# Side-chain preferences of a nanobody against a Rap1a domain protein

A helical surface that mixes small residues, exposed tyrosines and carboxylates poses a double problem: a binder must cover the nonpolar patches while leaving each nearby charge either solvated or paired. The site examined here, on the Rap1a immunity protein domain-containing protein from Bosea sp. 124, was of this kind. All structures and effects on binding below were predicted computationally, and none was measured.

Target sequence: MSVFRANTIALYLPLYFLGALVIANDVSAQTLTAGVVMEKMEAGDRYTYVAGIVEGLAHARFVKDNKDTQGRACIYTWFYDDKATLPKIYAAFEKYPGTLPGAVVGALAATKCGV

Starting nanobody: QVQLVESGGGLVQAGGSLRLSCAVSGRITSRDSMGWFRQAPGKEREFVATILGRTGPELYADSVKGRFTISRDTAKNMVFLQMNSLKIEDTALYYCAVRKFFYGPGYRSESRYNYWGQGTQVTVSS

Computed backbone of the complex, before any changes:
Amino acid sequence: MSVFRANTIALYLPLYFLGALVIANDVSAQTLTAGVVMEKMEAGDRYTYVAGIVEGLAHARFVKDNKDTQGRACIYTWFYDDKATLPKIYAAFEKYPGTLPGAVVGALAATKCGV
Amino acid sequence: QVQLVESGGGLVQAGGSLRLSCAVSGRITSRDSMGWFRQAPGKEREFVATILGRTGPELYADSVKGRFTISRDTAKNMVFLQMNSLKIEDTALYYCAVRKFFYGPGYRSESRYNYWGQGTQVTVSS
Repeated sequence: MSVFRANTIALYLPLYFLGALVIANDVSAQTLTAGVVMEKMEAGDRYTYVAGIVEGLAHARFVKDNKDTQGRACIYTWFYDDKATLPKIYAAFEKYPGTLPGAVVGALAATKCGV
Repeated sequence: QVQLVESGGGLVQAGGSLRLSCAVSGRITSRDSMGWFRQAPGKEREFVATILGRTGPELYADSVKGRFTISRDTAKNMVFLQMNSLKIEDTALYYCAVRKFFYGPGYRSESRYNYWGQGTQVTVSS
């Protein structure tokens, strides 16, 4: 028990602590991971979610490029005009299910369009 | 602006098939979604099918899954609805619609669609 900072919280609290010892360690990694996106989202919501990530990446690239449009246009063409891209993103989500979806999409966009 | 003209409606026997076409004119980008809605007499207009953007999935109302297929011809700027195994309850005025600025969910909600055709009547007889 403890850790004395919060204290044993009393002897009755140690009984509560034994029953509640899982509290801090059970803070769920219910982060919306790539695996959760594939398992829990239906096709329309999944596409919409990924498209939102792409819009954010494209805008961030536009800002980073001092409002030059070439990088943003590359990201838009890569996602919206290439029918192979979405299956590649979904395959990557399945291959790396514990990762953040933004990191996966961002890495794939960078592979195609640089940084 | 965008203009939409539906065609291909008509009278068809239950169990039959019909193909609707929608000619789309004006500026459409790969981020825009195209869809079909229908309205039976005395009912609210309801979602039938959509294609999310150029490369996104085709999605269907539960009542038409497996019987209807949405497709598009990008070169001709056309959208189609192939309707198979038609039922009397498919009788409705069918509208083609375009959703500009594809943001977020709501692809089933008619309020999210910016442009509408005049509709084409489909009547299924027994």

Numbering is sequential along each chain and follows no antibody scheme. Each mutant was built on, and compared with, the best design so far, called the reference. All swaps were in the binder.

In the starting model, binder CDR2 residues L52, P57 and L59 covered target A43, G44 and Y47, while binder T55 hydrogen-bonded to the backbone of target F79. Binder R31 and R54 formed salt bridges with target E55 and D81, respectively.

## Charged positions and the loops around them

R31->K/R54->G was strongly disfavored by the calculation. The mutant could not be placed reliably on the target. Both arginines had formed salt bridges, and R31 had also lain against target Y80, so disrupting these contacts was a plausible cause, although the two swaps were not separated.

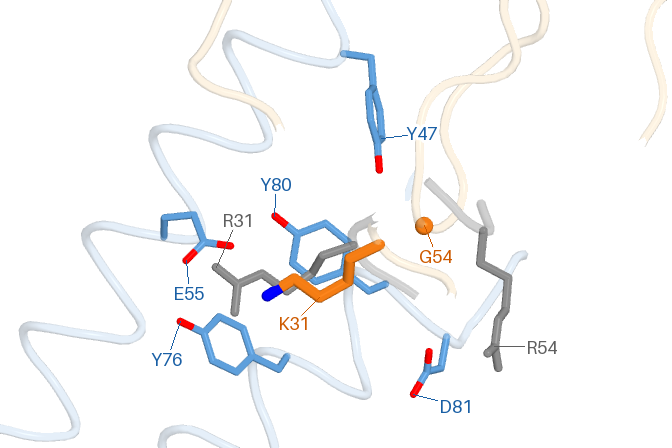
R31->K/R54->G beside target E55, Y80 and D81, with old side chains in gray, new ones in orange and target residues in blue. Only one of the repeated predictions is pictured each time, with dashes for its possible hydrogen bonds; the text goes by what most predictions agree on, which may be fewer bonds.

F102->R, in CDR3, came out ahead in the prediction and became the reference. Neither side chain touched the target consistently, but binder P57 gained packing against target A43, binder Y107 a hydrogen bond to target D45, and binder R108 a salt bridge to target E42. The benefit may have been indirect, through loop positioning.

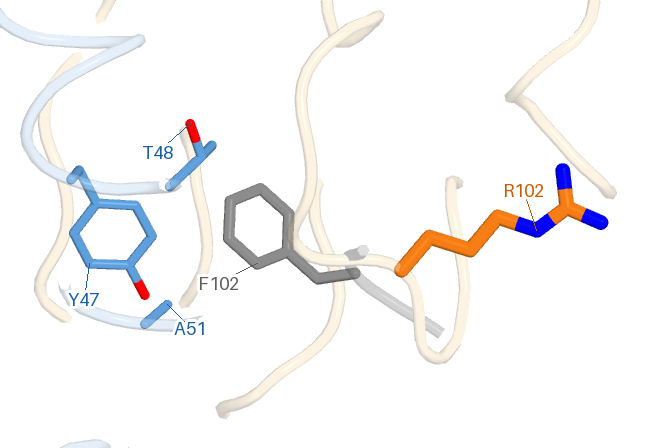
F102->R with target Y47, T48 and A51.

## CDR2 beside target Y47

L52->T was predicted to be strongly deleterious. Leucine had covered target G44 and Y47, whereas threonine reached only Y47, and the recently gained contacts with target A43 and D45 disappeared. A smaller, more polar side chain probably suited this nonpolar patch poorly.

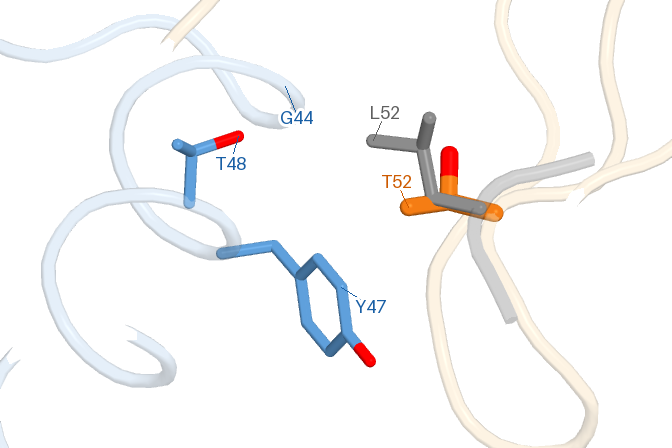
L52->T with target G44, Y47 and T48.

G56->W came out far behind in the prediction. Glycine had only grazed target Y47, and tryptophan yielded no dependable binding mode. The indole may have lacked room, or the loop may have needed glycine's backbone freedom.

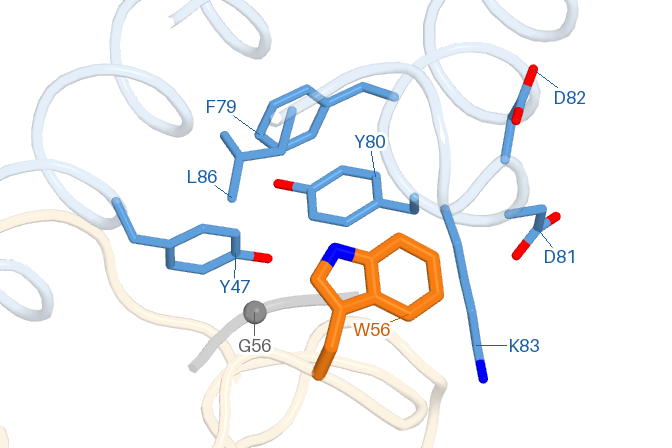
G56->W near target Y47, F79 to K83, and L86.

## CDR3 and target E42 to T48

The calculation favored R54->K/Y107->W, and both swaps were carried forward. In the reference, R54 already only brushed target Y80, D81 and K83, and lysine did likewise. Tryptophan kept tyrosine's contact with target G44 and a hydrogen bond to target D45, but rested against target E42 instead of hydrogen-bonding to it. The broader ring may have helped, though neither swap was tested alone.

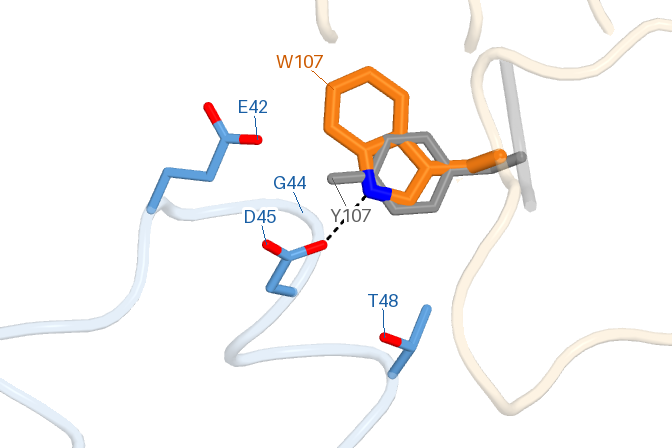
Y107->W with target E42, G44, D45 and T48.

G104->F/R108->M was strongly disfavored by the calculation. Phenylalanine, like glycine, scarcely reached target T48. Methionine gave up the salt bridge to target E42, and binder W107 lost its hydrogen bond to target D45. Both the missing charge and a less flexible loop could have contributed.

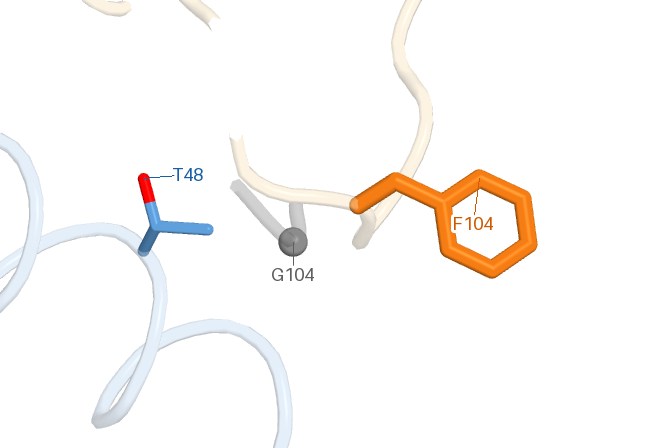
G104->F beside target T48.

R108->Y was predicted to be deleterious. Tyrosine made no lasting contact in place of the salt bridge to target E42, and binder L52 slipped off target G44. Together with the preceding mutant, this suggested that a positive charge was useful here.

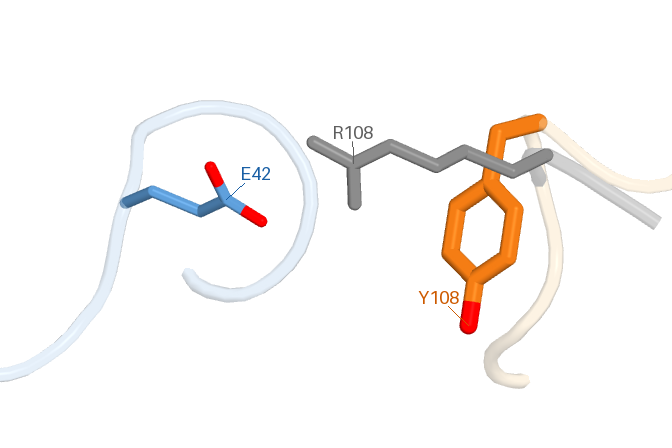
R108->Y beside target E42.

## The patch around target A43 and G44

P57->Q fell far behind in the prediction. Proline had fitted against target A43 and Y47, but glutamine gave no reliable complex. A flexible, polar side chain presumably replaced neither the ring's compact packing nor its restraint on the backbone.

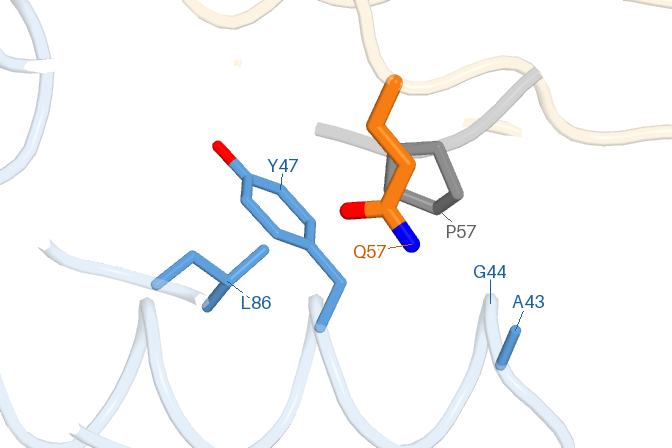
P57->Q with target A43, G44, Y47 and L86.

The calculation disfavored W107->L. Leucine still touched target G44 but lost the packing against E42 and the hydrogen bond to D45, while binder L52 withdrew from target G44. New polar links from binder K54 to target D81 and from binder Y103 to target Y80 did not compensate. A large ring able to donate a hydrogen bond seemed preferable.

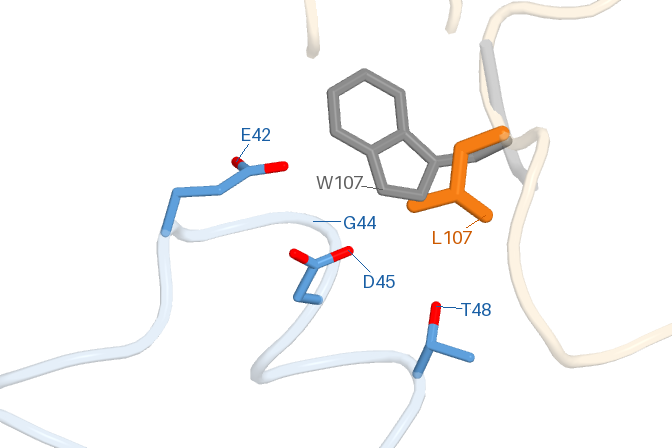
W107->L with target E42, G44, D45 and T48.

## CDR2 between target Y47 and D81

K54->D/Y103->K came out behind in the prediction. Aspartate made a backbone hydrogen bond to target K83 but brought a negative charge close to target D81. Lysine at 103 lost the tyrosine's packing against target G52 and E55. Repulsion, lost packing or both could account for the result.

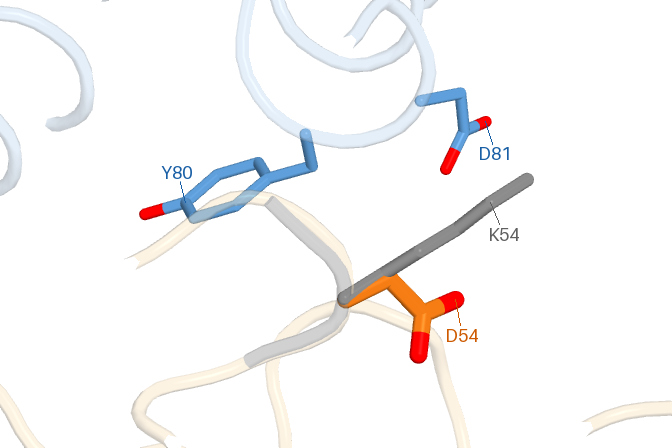
K54->D near target Y80 and D81.

For L52->M/T55->K, the predicted effect was deleterious. Methionine retained target Y47 but not G44, and lysine lost threonine's hydrogen bond to the target F79 backbone and its contact with target D82. Binder S30 let go of target Y80 and D81, and binder L59 of target G44. These losses apparently outweighed a salt bridge from binder K54 to target D81 and new packing of binder P57 against target L86.

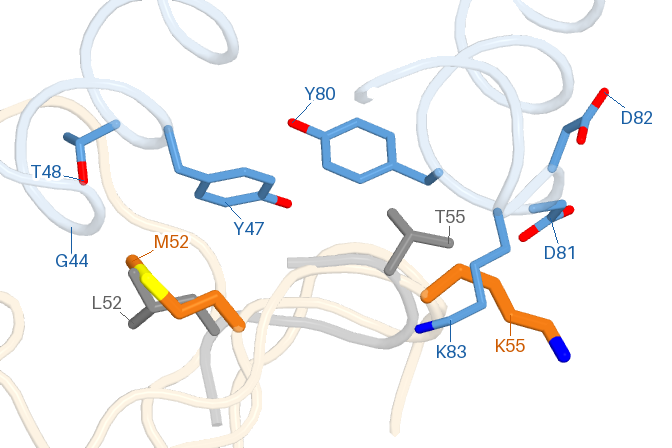
L52->M/T55->K with target G44, Y47 and Y80 to K83.

L52->I/R102->S was predicted to be beneficial and became the reference. Isoleucine kept target Y47 and lost G44, as threonine and methionine had, so that loss alone was unlikely to explain their results. Position 102 still made no persistent contact. Binder R31 moved its salt bridge from target E55 to D81, and binder K54 engaged D81 through packing and a hydrogen bond to its backbone, while binder S30 released target Y80 and D81. This rearrangement may explain the gain, which could not be assigned to either swap.

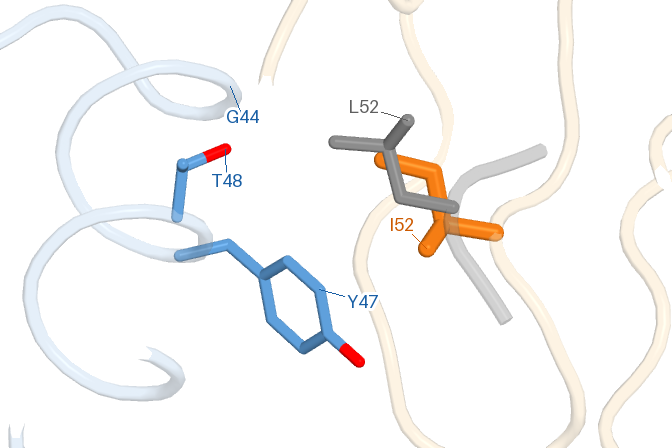
L52->I with target G44, Y47 and T48.

## CDR2 over target A43

The calculation strongly disfavored L59->A. Leucine had covered target A43 and G44, which alanine was apparently too short to reach. The polar contacts also reverted: binder R31 returned to target E55, and binder S30 replaced K54 at target D81.

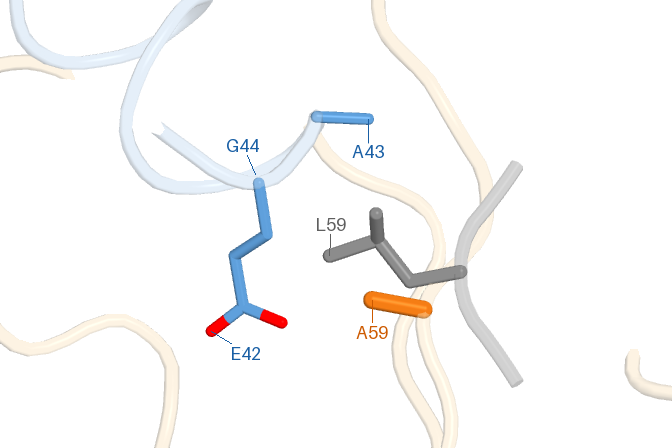
L59->A with target E42, A43 and G44.

L59->Y came out far behind in the prediction. No trustworthy placement was obtained, leaving tyrosine's contacts unknown. Taken with alanine, it suggested that target A43 and G44 were best matched by a medium-sized aliphatic side chain.

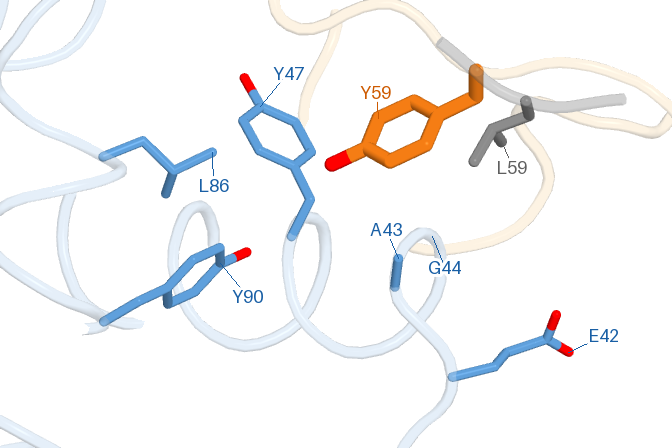
L59->Y with target A43, G44, Y47, L86 and Y90.

## The target tyrosines Y47 and Y80

P57->I/W107->F was predicted to be strongly deleterious. In the reference, proline contacted target A43 and Y47, while tryptophan now lay against target Y47 and hydrogen-bonded to T48. The mutant had no well-defined binding mode. Loss of the proline ring or of the indole's hydrogen-bond donor would each fit the earlier single swaps.

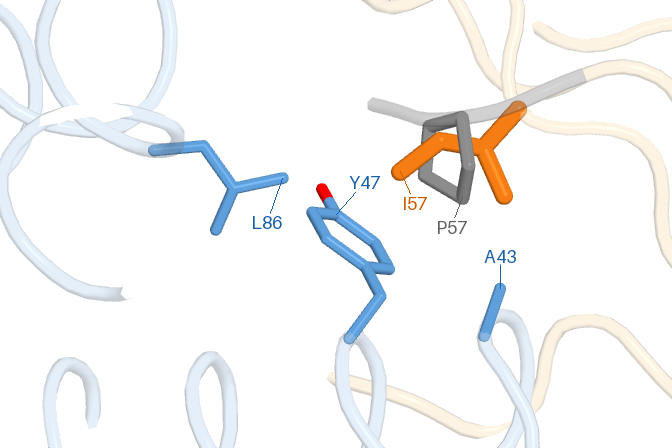
P57->I with target A43, Y47 and L86.

F101->I was disfavored by the calculation. Isoleucine did not maintain phenylalanine's contact with target Y80. Binder R31, Y103 and P105 also lost contacts with target D81, G52 and T48, respectively, although binder S30 regained target D81 and binder W107 regained target G44. The aromatic pairing may have helped to seat CDR3.

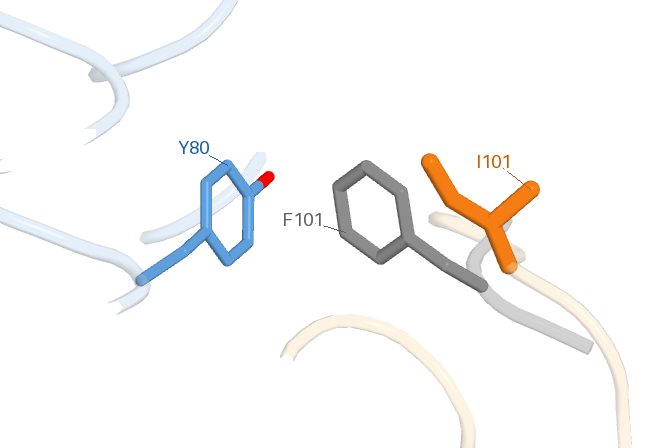
F101->I beside target Y80.

## The interface as a whole

The best design carried L52->I/R54->K/F102->S/Y107->W relative to the start. It came out far ahead of the starting nanobody in the prediction, with a confidently modelled interface.

Final sequence: QVQLVESGGGLVQAGGSLRLSCAVSGRITSRDSMGWFRQAPGKEREFVATIIGKTGPELYADSVKGRFTISRDTAKNMVFLQMNSLKIEDTALYYCAVRKFSYGPGWRSESRYNYWGQGTQVTVSS

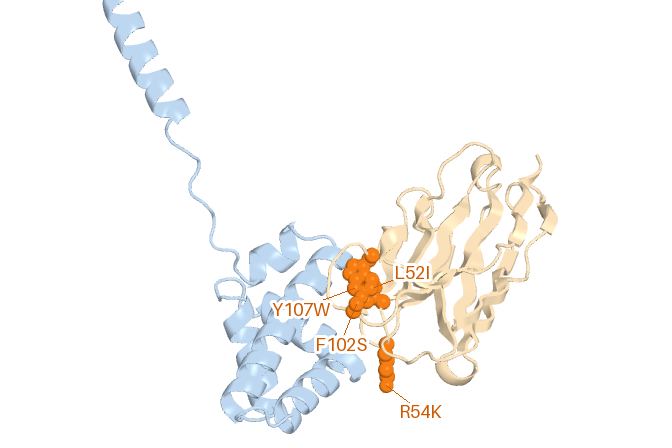
The final complex, with the target in pale blue, the binder in pale orange and side chains that differ from the start as orange spheres.

The predictions favored a binder that covered target A43, G44 and Y47 with compact nonpolar side chains: isoleucine or leucine at 52, proline at 57 and leucine at 59. In CDR3 they favored aromatic rings, with F101 on target Y80, Y103 on target A51, G52 and E55, and W107 supplying both packing and a hydrogen bond. Around target D81, the preferred binder residues were R31, K54 and T55, the last bonded to the target backbone. Binder R108 also appeared worth retaining, although its salt bridge was not among the final contacts.

The calculations argued against small or polar replacements in the nonpolar CDR2 patch, bulky rings at binder positions 56 and 59, and aliphatic replacements at 101 and 107. On the weaker evidence of paired swaps, they also argued against an acid at 54 and lysine at 55 or 103.